Client: What is the target, and where is its site?

Consultant: It is a CHC2 zinc finger domain-containing protein from Comamonadaceae, possibly just one domain of it. The site lies mostly on strands, mixing aromatic and polar side chains. Every structure and outcome here is computed, not measured.

Client: The target's sequence is MKHISRKPAASSRTPSGYTGFSKRPSAKSSWVEIDPSVVFEDLLPDLAHGNNGFAWACCVFHDDNNPSLCVNVESGWYKCMSSNCGATGSNIVGFVSRLLGYEYAETRDYLEQHYG

The starting 88-residue minibinder is QNQNLAGKRRATKKERWQMRRLARLARFLREEYEGGSRAARREIKIQIREVREAIISGLEKYSNISESDYRYYESLVEQMYRILQLPQ

Here is the predicted structure of the unmutated complex.
Amino acid sequence: MKHISRKPAASSRTPSGYTGFSKRPSAKSSWVEIDPSVVFEDLLPDLAHGNNGFAWACCVFHDDNNPSLCVNVESGWYKCMSSNCGATGSNIVGFVSRLLGYEYAETRDYLEQHYG
Amino acid sequence: QNQNLAGKRRATKKERWQMRRLARLARFLREEYEGGSRAARREIKIQIREVREAIISGLEKYSNISESDYRYYESLVEQMYRILQLPQ
């Protein structure tokens, strides 16, 4: 096998040494980065963990006994592989927002209250 | 390329199933990349990178991947690498 590069070409795009101000509407100094794995473990029974944060469960957005929902417990990304569902998103706030039917800001408040 | 088995262990039935699911996800993401908007392509590339790393991790960990599956997974890893090199 030809060696396949795994080294990131640019590992540092935004130096974190700059502690810039935040302009978020709800500047919460106590906003804790919510660990998506904790939330997914809570909301997805029988989560089957795999490599690199990927895990599989029966989808919560449609009625399915097949583990068609893929999540990444490190990033909060998710995708249902069922063609009749296709629920997807890029973060845990969006996942919970879709599940509960809350707006994004309400969902952040919910997550802070229950996991913060 | 080498199939050095030192440090590898046998994959369970569940782990082999998960490798097949990762391969299916890789193909799905390639199709979505090819048909996607510029914004969707950026998000899809993030997942392609993560899926590629997950498949590589399995190729590095498991000793009981068949030769034909090994070559198939390597092909997917290479295909994903080439997509990652494309501009947005």

Each step is compared with the baseline, the best design so far. Binder F28, in helix 1, rests against target M81. Would F28E be predicted to bind less well than the baseline?

Consultant: Yes, far less well, with no reliable pose. A charged carboxylate probably substitutes poorly for a ring against methionine.

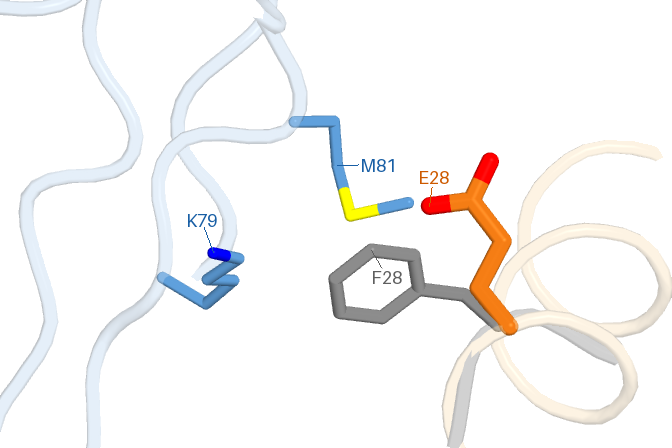
F28E near target K79 and M81, with the old side chain gray, the new one orange and target residues blue. Dashes in these pictures mark polar contacts in a single prediction; some don't hold up in repeat predictions, and the text doesn't count them.

Client: Binder A54, in helix 2, touches target N51 and F54, its backbone hydrogen-bonding to N51. Binder E74, in helix 3, has no lasting contact. Rate A54L with E74Q for predicted affinity.

Consultant: Negative, most likely. The placement becomes uncertain. Leucine may crowd the target, but the two replacements cannot be separated.

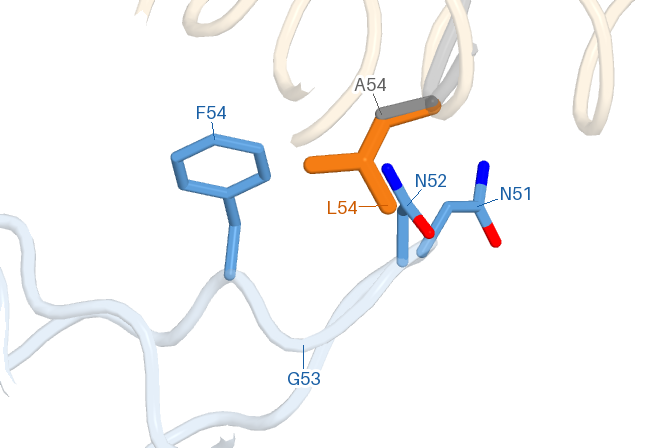
A54L beside target N51, N52 and F54.

Client: Binder L25, in helix 1, lies against target F54, W77 and M81. Does L25I strengthen or weaken the modelled complex?

Consultant: It weakens it greatly, leaving no dependable pose. Isoleucine is similarly hydrophobic but branches nearer the backbone; the contacts don't explain the loss.

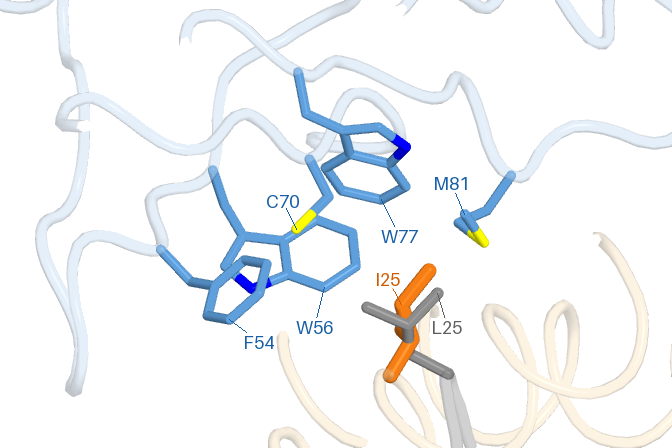
L25I among target F54, W77 and M81.

Client: Binder I56, in helix 2, makes no consistent target contact. Does I56A make the predicted association less stable?

Consultant: Yes, less stable, with no convincing pose. No lost contact accounts for it, though isoleucine might support the binder's own fold.

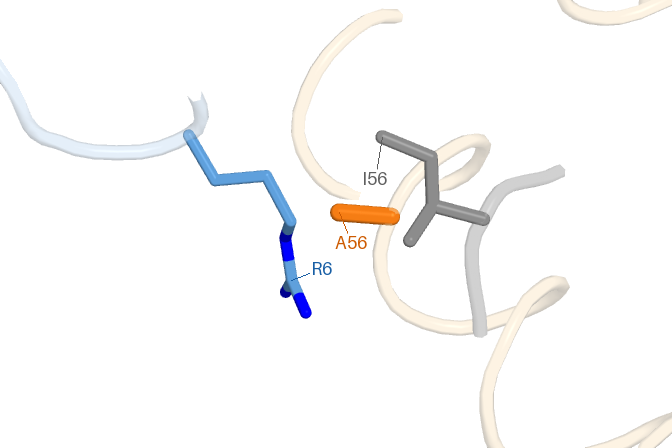
I56A shown with target R6.

Client: Binder Q1, in a loop, has no regular contact, and G58, in helix 2, grazes target N51. Would Q1L with G58L be expected to bind less well?

Consultant: Yes, and the pose becomes unreliable. There may be little room beside N51, though either replacement could be responsible.

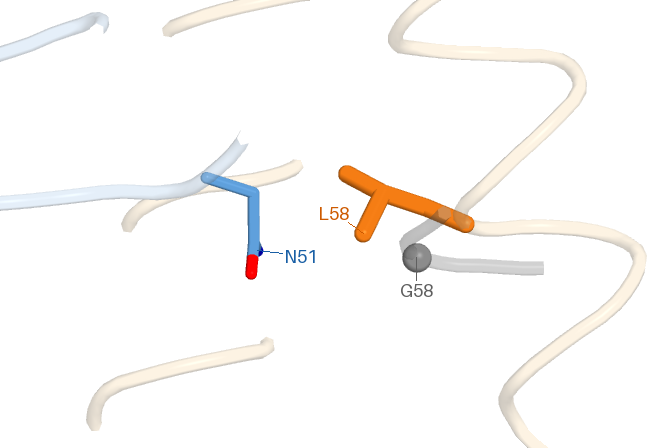
G58L beside target N51.

Client: Binder Q47, in helix 2, leans on target W77. Rate Q47A for predicted affinity.

Consultant: Strongly negative, most likely, with no clear placement. Alanine is probably too short to cover the tryptophan ring as glutamine does.

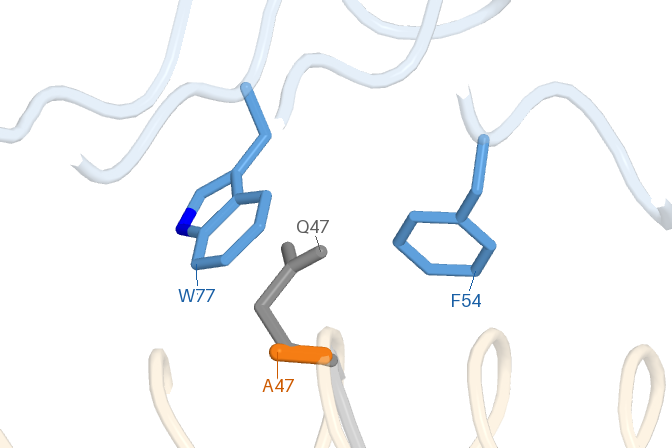
Q47A near target F54 and W77.

Client: Back to binder A54, against target N51 and F54. Does A54N strengthen or weaken the modelled complex?

Consultant: It weakens it severely, and no pose is trustworthy. Helix 2 may sit too close here for a larger side chain, even a polar one.

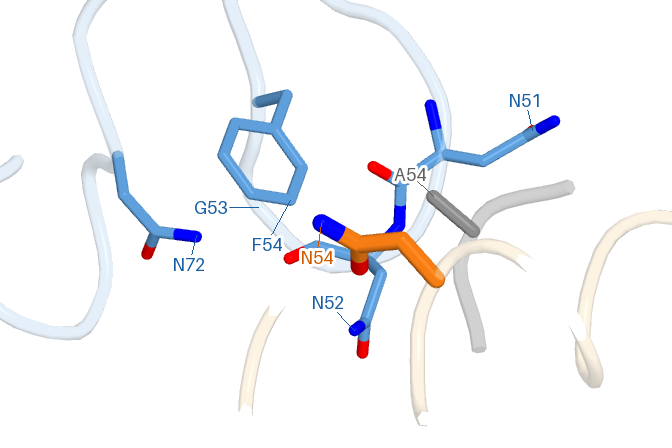
A54N beside target N51, N52 and F54.

Client: Binder R21, in helix 1, touches target W56 and hydrogen-bonds to the backbone of target P67. Binder K61, in helix 2, hydrogen-bonds to target N51. Does R21M with K61Q make the predicted association less stable?

Consultant: No, it becomes far more stable, and this is the new baseline. M21 keeps the W56 contact without the P67 bond, while Q61 still bonds to N51. Methionine may suit the aromatic surface, and shedding two positive charges may help, but neither replacement can be credited alone.

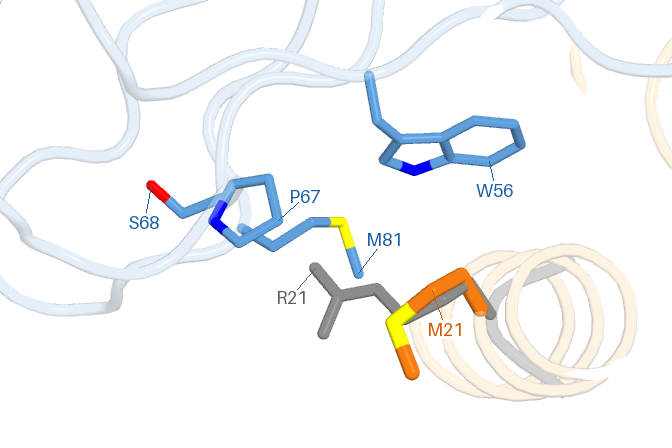
R21M near target W56 and P67.

Client: Binder Q47 still meets target W77. Would Q47F be predicted to bind less well than this baseline?

Consultant: Yes, far less well, with no credible pose. Since alanine also loses, the spot may need glutamine's reach, flexibility and polar tip.

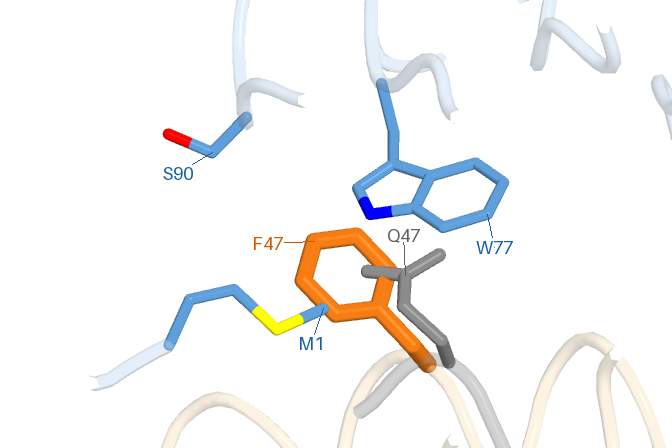
Q47F near target W77 and S90.

Client: Binder E32, in helix 1, forms a salt bridge with target K79, and Q47 touches target W77. Rate E32N with Q47A for predicted affinity.

Consultant: Strongly negative, most likely, and the placement is uncertain. Neutral asparagine cannot form a salt bridge, but Q47A already loses alone on the starting design, so E32's share is unknown.

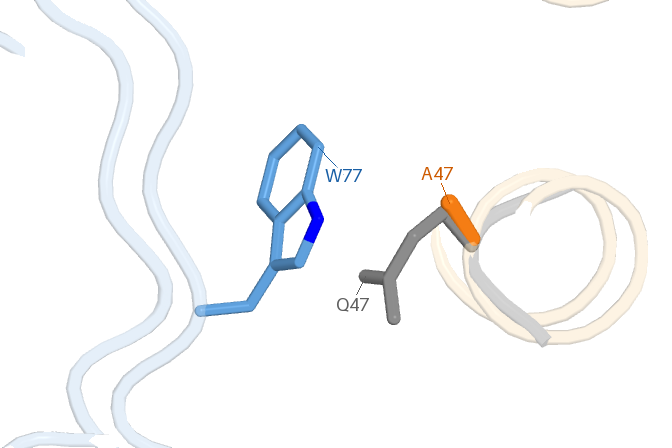
Q47A beside target W77.

Client: Binder Q18, in helix 1, touches target W56 and hydrogen-bonds to the backbone of target H49. Does Q18L strengthen or weaken the modelled complex?

Consultant: It weakens it sharply, without a reliable pose. Leucine cannot hydrogen-bond through its side chain and may leave the target's backbone unpartnered.

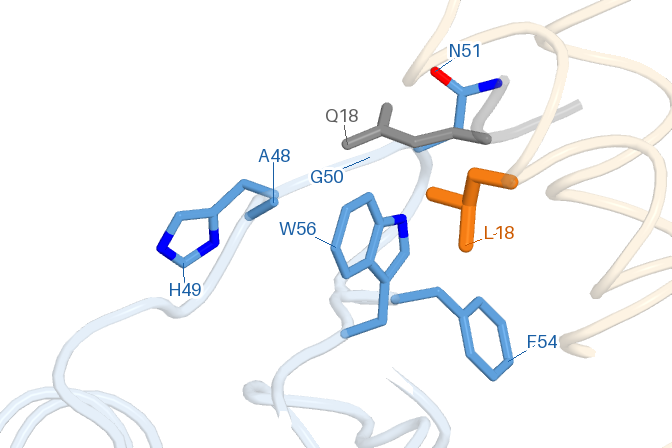
Q18L near target H49 and W56.

Client: In this baseline, binder L25 contacts target W77 and M81. Does L25I here make the predicted association less stable?

Consultant: No, it becomes more stable, and the variant is the new baseline. I25 keeps both contacts and adds target C70, while binder R24 gains a hydrogen bond to the backbone of target M81. The same replacement loses heavily on the starting design, so its fit apparently depends on R21M, K61Q or both.

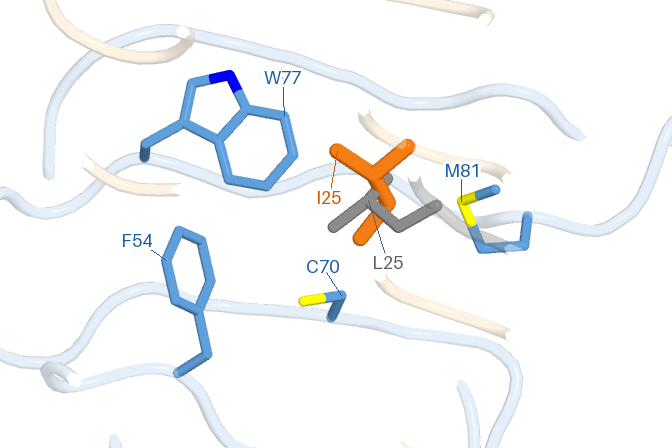
L25I among target C70, W77 and M81.

Client: Binder L22, in helix 1, sits against target F54 and W56. Would L22F be expected to bind less well?

Consultant: Yes, much less well. F22 touches both rings, but the binder shifts. Its E50 loses both hydrogen bonds to target N52, and its A54 trades packing against target N51 for N52. The bulkier ring probably pushes helix 2 out of place.

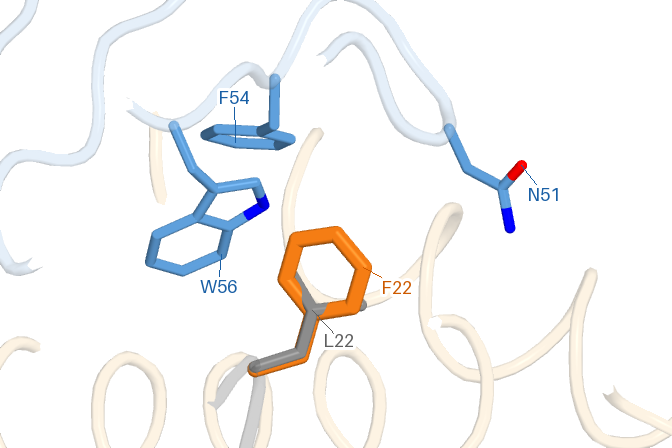
L22F against target F54 and W56.

Client: Binder F28 now rests on target K79, and binder V51, in helix 2, on target F54. Rate F28T with V51N for predicted affinity.

Consultant: Strongly negative, most likely, with no dependable pose. Both replacements trade hydrophobic surface for polar groups, so either could be the cause.

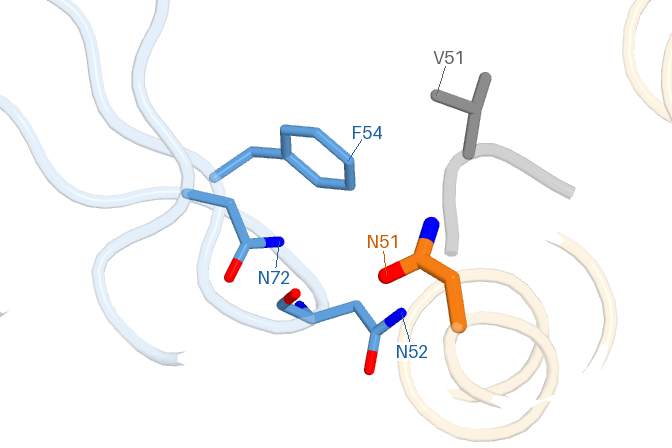
V51N near target N52, F54 and N72.

Client: Binder G58 only brushes target N51. Does G58A strengthen or weaken the modelled complex?

Consultant: It weakens it greatly. A58 still only brushes N51, but the pose moves and binder Q61 and Y62 lose their hydrogen bonds to that residue. Even a methyl group seems to disturb this close approach.

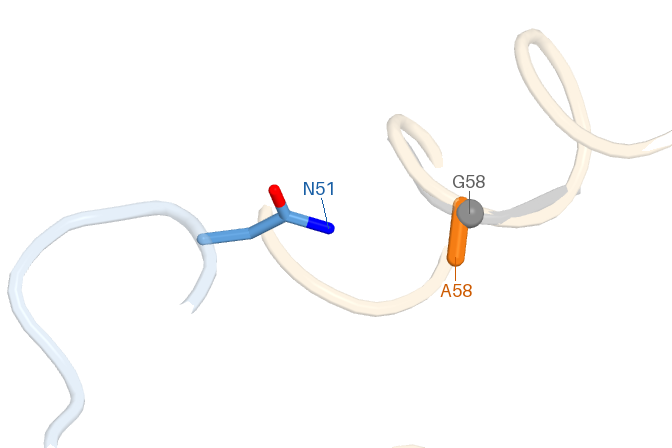
G58A beside target N51.

Client: Binder E50, in helix 2, touches target F54 and hydrogen-bonds to target N52 through both backbone and side chain. Does E50D make the predicted association less stable?

Consultant: No, it becomes more stable, giving a new baseline. D50 keeps the backbone bond and the F54 contact but drops the side-chain bond. The shorter acid may fit more easily, though the contacts don't explain the gain.

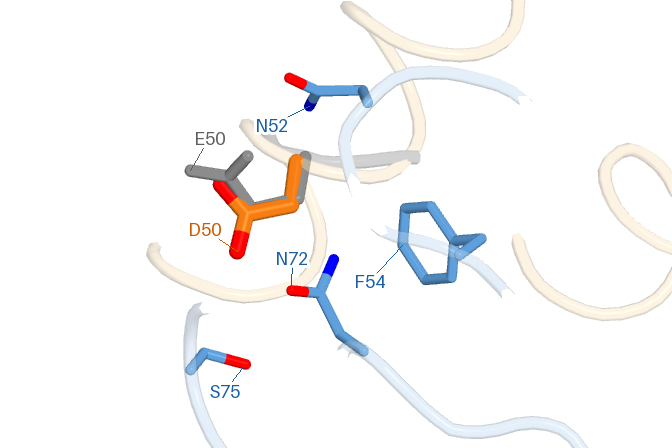
E50D near target N52 and F54.

Client: Which design is best overall?

Consultant: The one carrying R21M, L25I, E50D and K61Q. It is predicted to bind far better than the start, with a confidently modelled interface.

Its sequence is QNQNLAGKRRATKKERWQMRMLARIARFLREEYEGGSRAARREIKIQIRDVREAIISGLEQYSNISESDYRYYESLVEQMYRILQLPQ

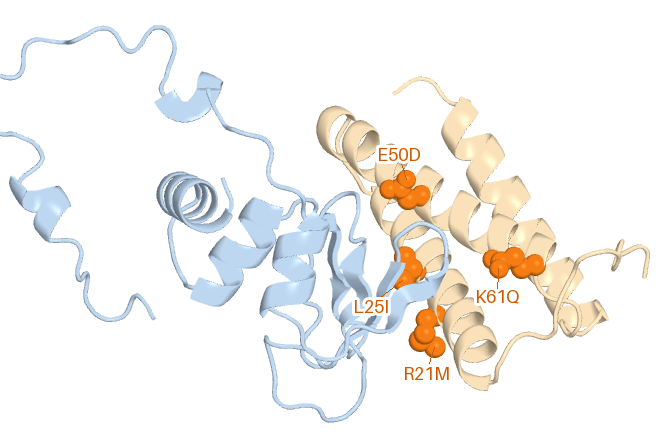
The final complex, with the target pale blue, the binder pale orange and the changed side chains as orange spheres.

Client: What does this target want from a binder?

Consultant: The predictions favor hydrophobic cover for target F54, W56, W77 and M81, supplied by binder W17, M21, L22, I25 and V51, with F28 against target K79. Isoleucine at binder position 25 is favored only with M21 and Q61 present. They also favor glutamine at binder positions 18 and 47, aspartate at 50 beside target N52, and hydrogen bonds from binder Q61 and Y62 to target N51. Small residues, binder A54 and G58, seem to keep helix 2 close. They disfavor a larger side chain at binder positions 22, 54 or 58, an acid at 28, leucine at 18, alanine or phenylalanine at 47, and trimming I56 to alanine.